# A minibinder for intraflagellar transport protein 22 homolog

The starting design was a 69-residue minibinder that paired one strand with a strand of its target, intraflagellar transport protein 22 homolog, and laid a helix across the neighbouring surface.

Target sequence: MFRTKILFIGPCESGKTVLANFLSDTTGNVGGEYRPTQGVRILEFESQAEGSGDNKACEVELWDCSGDFRFESCWPALMKDSSGVVIIFNPDVPSHLKEIETWHSMFISSQSLQDNQYLLIAHHKPGSEVEDGRPPLASHLSRLPVIQSNLEEEPEDVRRAFCRYLGNVVNTMSENREREEMSIIT

Starting design: QKLSAAEAAFADSLYAIIRLPLRLFRRRVEAEEDDDDDDDSAYAVVTIPFKYKGKLGVLFVLIRRRRRR

Co-folded model of the target and the binder:
């Protein structure tokens, strides 16, 4: 089974933990009152990688990372060996739109991921309207895949989008491995 | 901006310290696979103290695996 490290990052109060719980079918009351904002939570679960070679389940290693600046020194360690990066933000909070530029820039400077290995999730809090158009993203972010998320209205749309994203990540990893194996660099 | 050599070494070290309990957790979970397949998750909580540029911190790492079906 294919194992894939997916990083969940983004500003505090973006709904990262709620989304991670939903996608992994994880209940929130585990680990003796661990609070997600105090470090990192690593969730291992099986998910479909839609559109990958045989459409088999993918073993997901999801790293739900704190956005608290107290852990800024840890972020480069948390980023290592990631095959995919999901950036979660609340599109109704202007400071989130700025903060995700910083997160994305850190990954570009340290990793060579393709655009389809990123996913932006504009997560709407309960009671927010989901029908807005694309969030007002900076141009370098607007080329990345973007979805809207409202777990009250259409939770399965989010799950389907994540499964398709996983398929893109798995296909990209497979293509990169094949290219490296065909390399005459030695 | 690129990481300094010291920053990169810290990141490599911390990453290795995180990966070890994750590998041990996986071995424990695999050994228990046929034990109780109804439920609930295996989990582990790891507290990793660290020192960076003279400042002390603690990283809480919660590891959880949902059982396969």
């Amino acid at each position: 089974m294919f194992r894939t490290k997916i990083l969940f990052i983004g500003p505090c109060e973006s709904g990262k933990t709620v989304l991670a719980n939903f996608l992994s079918d994880t209940t929130g009351n585990v680990g003796g009152e661990y609070r997600p904002t105090q470090g990192v939570r690593i969730l291992e679960f099986e998910s479909q990688a839609e559109g990958s070679g045989d459409n088999k389940a993918c073993e997901v290693e999801l790293w739900d990372c704190s956005g608290d600046f107290r852990f800024e020194s840890c972020w480069p360690a948390l980023m290592k060996d990631s095959s995919g990066v999901v950036i979660i933000f609340n599109p109704d909070v202007p400071s989130h739109l700025k903060e995700i530029e910083t997160w994305h820039s850190m990954f570009i400077s340290s990793q060579s991921l393709q655009d389809n290995q990123y996913l932006l999730i504009a997560h709407h809090k309960p009671g927010s309207e989901v029908e807005d158009g694309r969030p007002p993203l900076a141009s370098h972010l607007s080329r990345l895949p973007v979805i809207q998320s409202n777990l009250e209205e259409e939770p399965e749309d989010v799950r389907r989008a994540f499964c398709r994203y996983l398929g893109n990540v798995v296909n990209t990893m497979s293509e990169n491995r094949e290219r490296e194996e065909m390399s005459i660099i030695t | 901006q690129k990481l300094s050599a010291a920053e990169a070494a810290f990141a490599d070290s911390l990453y290795a310290i995180i990966r070890l309990p994750l590998r041990l957790f996986r071995r424990r979970v695999e050994a228990e696979e046929d034990d109780d397949d109804d439920d609930d998750s295996a989990y582990a909580v790891v507290t990793i103290p660290f020192k960076y540029k003279g400042k002390l911190g603690v990283l809480f790492v919660l590891i959880r695996r949902r059982r396969r079906r």

The binder's second strand made backbone hydrogen bonds with target Gln38, Val40, Ile42 and Glu44. Its helix covered target Trp63, Cys74 and Ala77, with salt bridges at the margins. All structures and effects on binding here are a model's predictions, presumably reasonable but never measured.

1. Mutating binder arginine 26 to histidine and valine 61 to arginine ranked the design far lower than the parent sequence, the best design so far. Arg26 had formed salt bridges from the helix to target Glu44 and Glu61, while Val61, on the pairing strand, had rested against target Val40 and Ile42. The mutant could not be placed reliably, perhaps because it weakened that charge pairing while pushing a long, charged side chain into a hydrophobic patch.

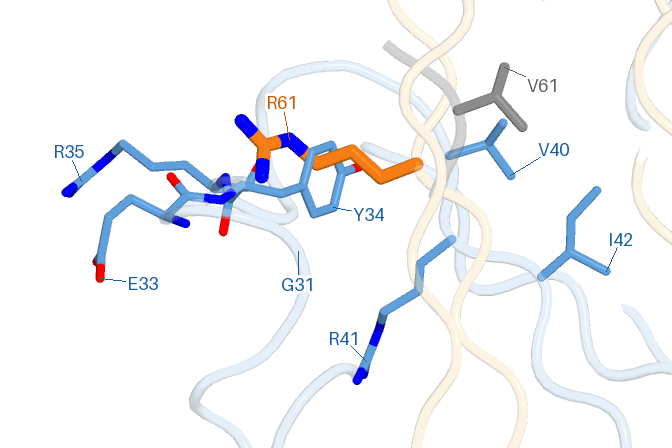
Valine 61 to arginine, overlaid on the parent's pose, with the old side chain gray, the new one orange and target residues, including Val40 and Ile42, blue. In every panel, a dashed line is a polar contact in that particular model; the description keeps to bonds found in a majority of the models.

2. Changing tyrosine 15 to arginine, valine 61 to serine and arginine 64 to histidine was predicted to destabilize the complex severely. Binder Tyr15 had covered target Trp63 and hydrogen-bonded to Asp81, and binder Arg64 had touched target Thr26 and Val30. No dependable pose emerged. Losing Val61 again suggested that its hydrophobic packing mattered, though neither mutant isolated it.

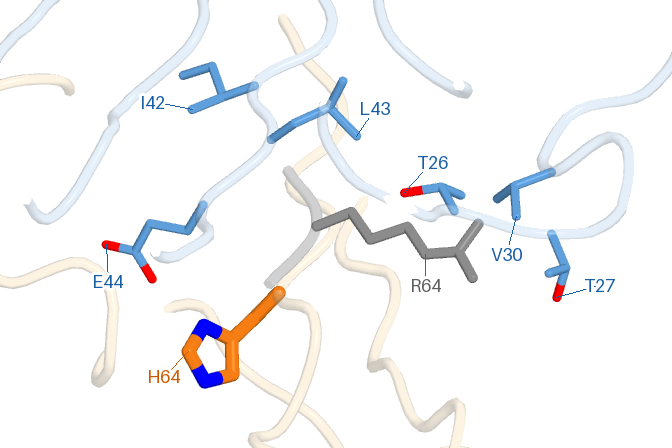
Arginine 64 to histidine, near target Thr26, Thr27 and Val30.

3. With isoleucine 18 to valine, arginine 19 to tryptophan and arginine 65 to tyrosine, the mutant ranked far lower. Binder Ile18 and Arg19 had touched target Trp63. Salt bridges had joined Arg19 to target Glu61, and binder Arg65 to target Glu44 and Glu59. Bulky aromatics may have suited this acidic stretch poorly, but the mutant's placement was too uncertain to tell.

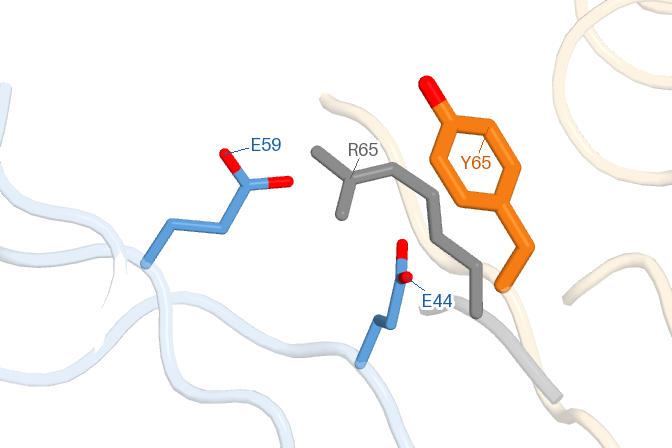
Arginine 65 to tyrosine, beside target Glu44 and Glu59.

4. Tyrosine 15 to tryptophan with valine 58 to methionine ranked lower. The larger ring still met target Trp63 but lost contact with Ala77 and the hydrogen bond to Asp81. Nearby, binder Arg19 lost its hold on target Glu61 and Trp63. Binder position 58 only grazed the target before and after, so the disturbed helix contacts seemed the likelier cause.

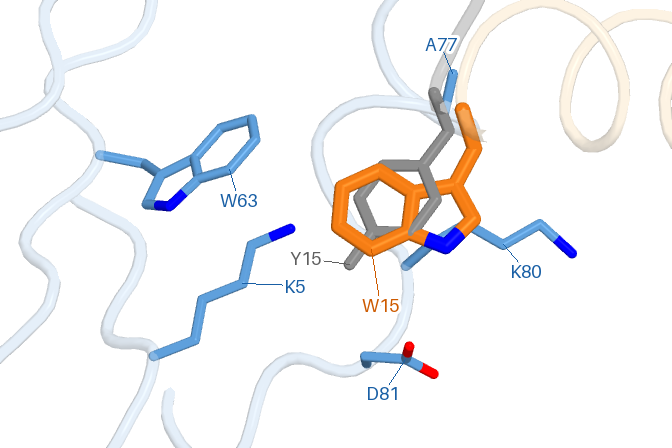
Tyrosine 15 to tryptophan, among target Trp63, Ala77, Lys80 and Asp81.

5. Isoleucine 18 to valine and arginine 64 to methionine left the ranking about level. Binder Val18 still reached target Trp63, making it an unlikely sole cause of mutant 3's decline. Binder Met64 kept the strand pairing and traded a hydrogen bond to target Thr27's backbone for packing against Leu43, apparently an even exchange. Neither mutation was retained.

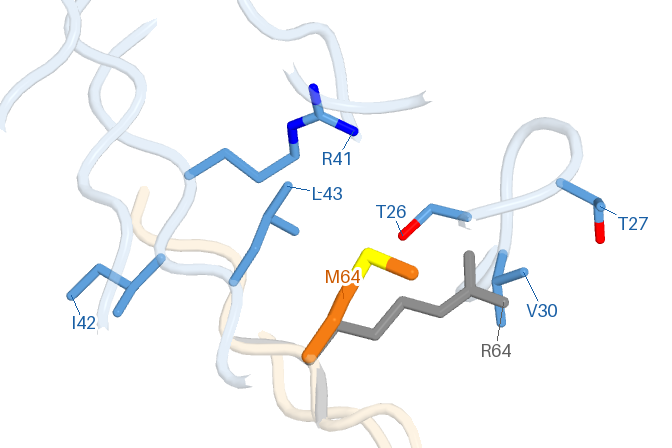
Arginine 64 to methionine, near target Thr26, Val30 and Leu43.

6. Predicted stability hardly changed with tyrosine 52 to tryptophan and arginine 68 to threonine, and the parent sequence stayed. Either ring at position 52, on the binder's first strand, lay against target Ser73. Loop position 68 only brushed target Glu46 with either side chain, so little seemed to be at stake.

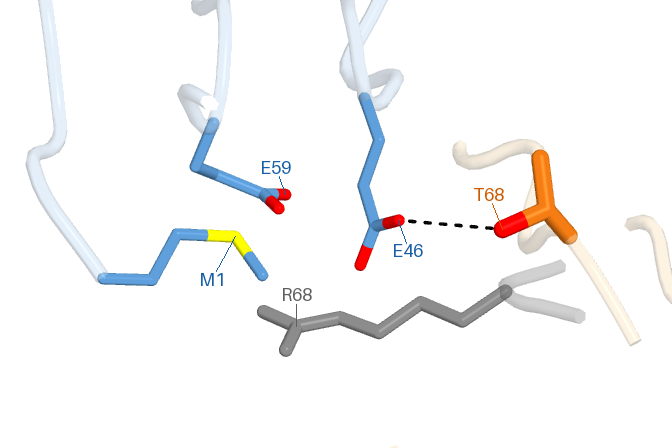
Arginine 68 to threonine, with target Met1, Glu46 and Glu59.

7. The mutant carrying tyrosine 15 to leucine and leucine 62 to serine ranked alongside the parent sequence, which was kept. Leu15 retained packing with target Trp63 and Lys80 but could not hydrogen-bond to Asp81. Binder Arg19 switched its salt bridge from target Glu61 to Asp81, possibly compensating. Binder Ser62 gave up packing against target Tyr34 and Arg41 while preserving the backbone pairing.

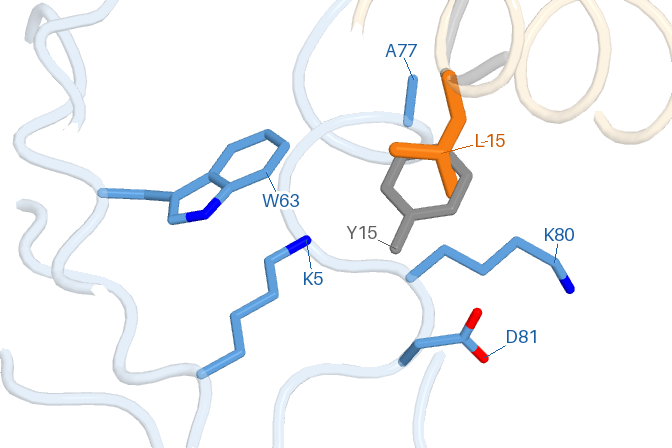
Tyrosine 15 to leucine, near target Trp63, Lys80 and Asp81.

8. Serine 41 to tryptophan together with phenylalanine 60 to threonine was predicted to stabilize the complex, and this mutant became the parent sequence. On the first strand, Ser41 had made no lasting contact, whereas tryptophan reached target Ser24 and Thr26. Binder Thr60 lost the ring's contact with target Tyr34 but stayed paired with Gln38 and Val40. The new packing, threonine's preference for strands, or both could have helped.

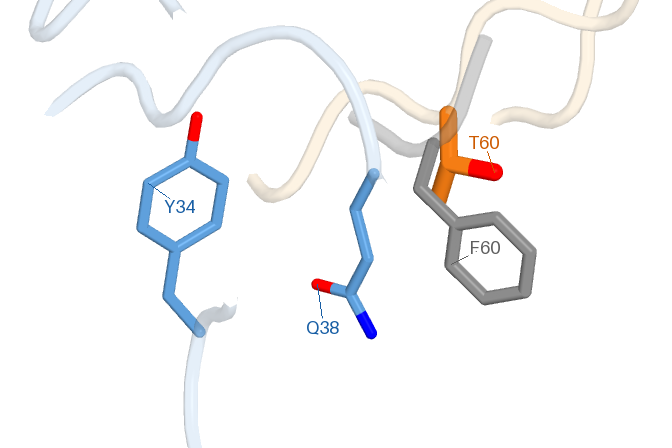
Phenylalanine 60 to threonine, beside target Tyr34 and Gln38.

9. After aspartate 12 to tyrosine and leucine 22 to lysine, both in the helix, the design ranked far lower. Asp12 had formed a salt bridge with target Lys80, and binder Leu22 had leaned on target Ile42. No trustworthy arrangement was predicted. Removing a charge pair and putting a charge against a hydrophobic side chain were both plausible causes.

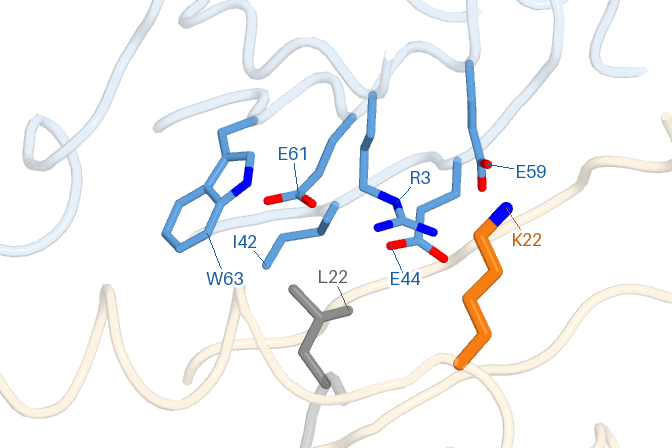
Leucine 22 to lysine, overlaid on the parent's pose near target Ile42, Glu61 and Trp63.

10. Mutating tryptophan 41 to serine, valine 58 to glycine and arginine 64 to glutamate was predicted to destabilize the complex. Binder Glu64 gained a salt bridge with target Arg41, but binder Ser41 surrendered the packing against target Ser24 and Thr26. This fitted a useful role for the tryptophan, although glycine might also have loosened the pairing strand.

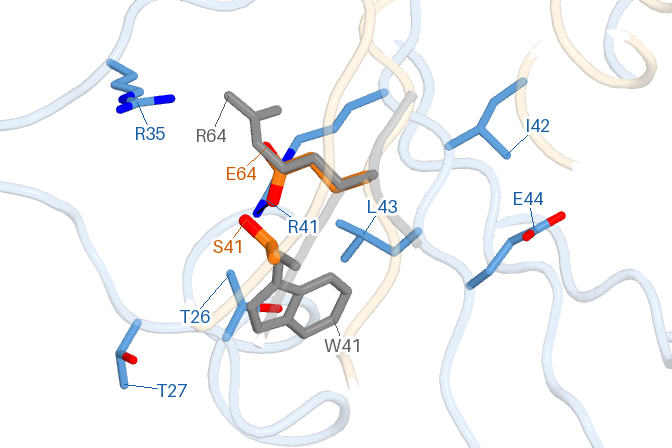
Arginine 64 to glutamate and tryptophan 41 to serine, with target Thr26, Arg41 and Leu43.

11. Aspartate 37 to valine, tyrosine 52 to phenylalanine and arginine 65 to isoleucine together ranked higher, and all entered the parent sequence. Ile65 still lay against target Glu44, giving up salt bridges to Glu44 and Glu59 but removing a positive charge near target Arg3. That relief, or isoleucine's suitability for strands, may have outweighed the loss. Binder Phe52 kept touching target Ser73, and loop position 37 still had no lasting contact; no single mutation could be credited.

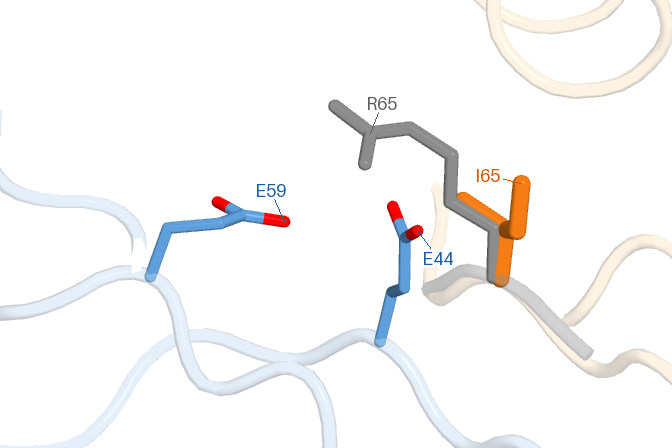
Arginine 65 to isoleucine, beside target Glu44 and Glu59.

12. For phenylalanine 50 to tyrosine with lysine 51 to glutamate, the prediction was a strongly destabilized complex. The binder shifted: its residue 50 moved from target Cys74 to Val40, and its previously unengaged residue 51 paired with the backbone of target Val40 and Ile42. Contacts with target Gly31, Tyr34 and Ser73 were lost. The added hydroxyl or the reversed charge may have disfavored the original seating.

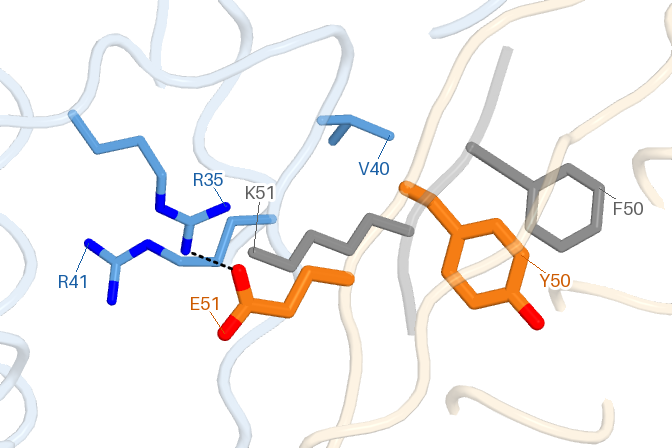
Phenylalanine 50 to tyrosine and lysine 51 to glutamate, with the parent overlaid on the mutant's pose near target Arg35, Val40 and Arg41.

13. Glutamine 1 to glycine and arginine 64 to leucine made little difference to the ranking and were not kept. Gln1 had only skimmed target Ser109. Binder Leu64 replaced a like-charge approach to target Arg41 with packing against Arg41 and Val30, perhaps offsetting the lost hydrogen bond to target Gly32's backbone.

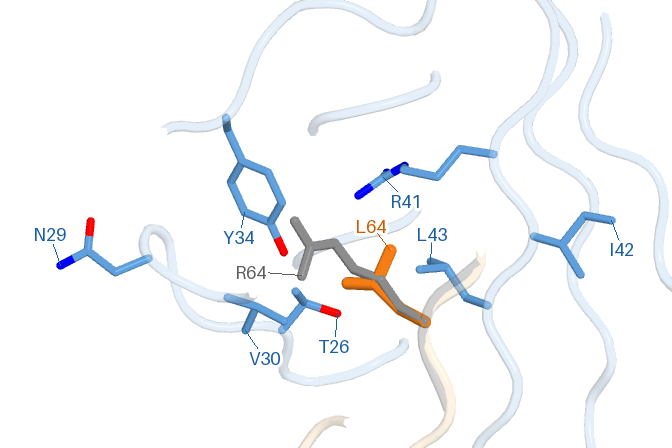
Arginine 64 to leucine, among target Val30, Arg41 and Leu43.

14. Combining tyrosine 43 to valine, leucine 56 to proline and arginine 64 to leucine gave a near tie, leaving the parent sequence in place. Binder Val43 lost tyrosine's packing and hydrogen bond with target Gly31, while binder position 56 remained unengaged. Leu64 packed as in mutant 13, and binder Trp41 gained contact with target Leu43, possibly making up the difference.

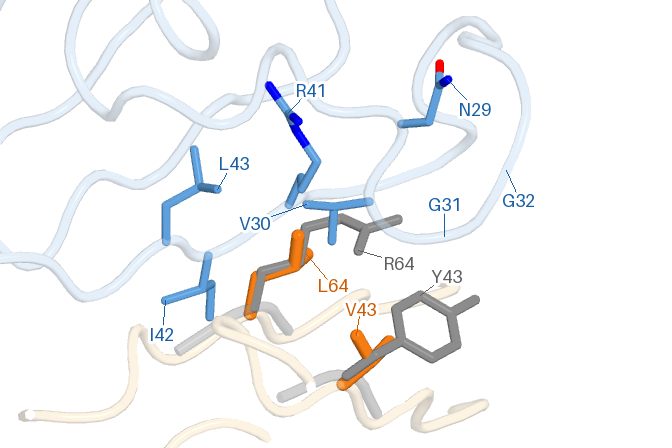
Arginine 64 to leucine and tyrosine 43 to valine, near target Val30, Gly31 and Leu43.

15. With threonine 47 to valine and arginine 66 to lysine, predicted stability was essentially unchanged, and neither was adopted. Position 47 had no persistent target contact either way. Binder Lys66 lost a hydrogen bond to target Ser24's backbone but kept the pairing with Glu44 and packing against Phe45, which apparently sufficed.

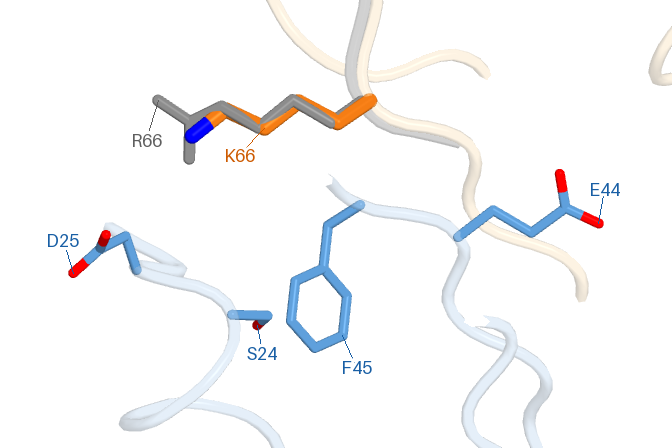
Arginine 66 to lysine, with target Ser24, Glu44 and Phe45.

The best design was mutant 11, which ranked far higher than the start and had a confidently predicted interface. It carried aspartate 37 to valine, serine 41 to tryptophan, tyrosine 52 to phenylalanine, phenylalanine 60 to threonine and arginine 65 to isoleucine.

Final design: QKLSAAEAAFADSLYAIIRLPLRLFRRRVEAEEDDDVDDDWAYAVVTIPFKFKGKLGVLTVLIRIRRRR

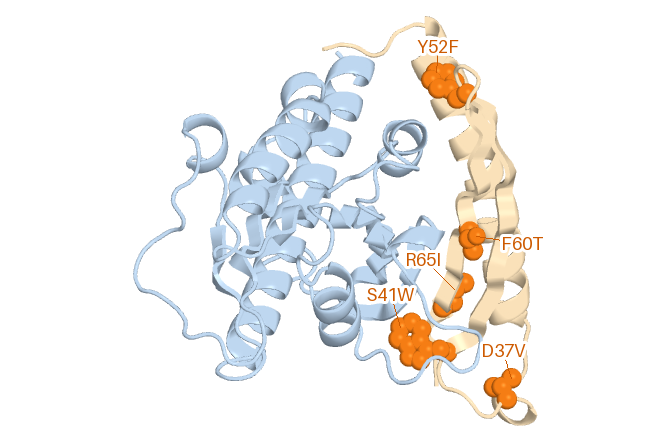
The final complex, with the target pale blue, the binder pale orange and side chains that differ from the start as orange spheres.

The predictions favored a binder strand whose positions 60, 62, 64 and 66 paired with the target backbone from Gln38 to Glu44. Side chains there had latitude, with arginine, methionine or leucine all serving at 64. Beside that strand, the favored designs kept hydrophobic binder residues: Val61 and Leu22 against target Ile42, Phe50 against target Cys74, and tyrosine or leucine at 15 and isoleucine or valine at 18 over target Trp63. Binder Asp12, Arg19 and Arg26 supplied complementary charges for target Lys80, Glu61 and Glu44. Gains accompanied a large aromatic at binder position 41 and beta-branched residues at 60 and 65.

Because mutations always came in groups, the cautions remained inferences. The predictions argued against polar or charged replacements at binder positions 22, 50 and 61, tryptophan or arginine at 15, glycine in the pairing strand, and removal of the helix's salt bridges.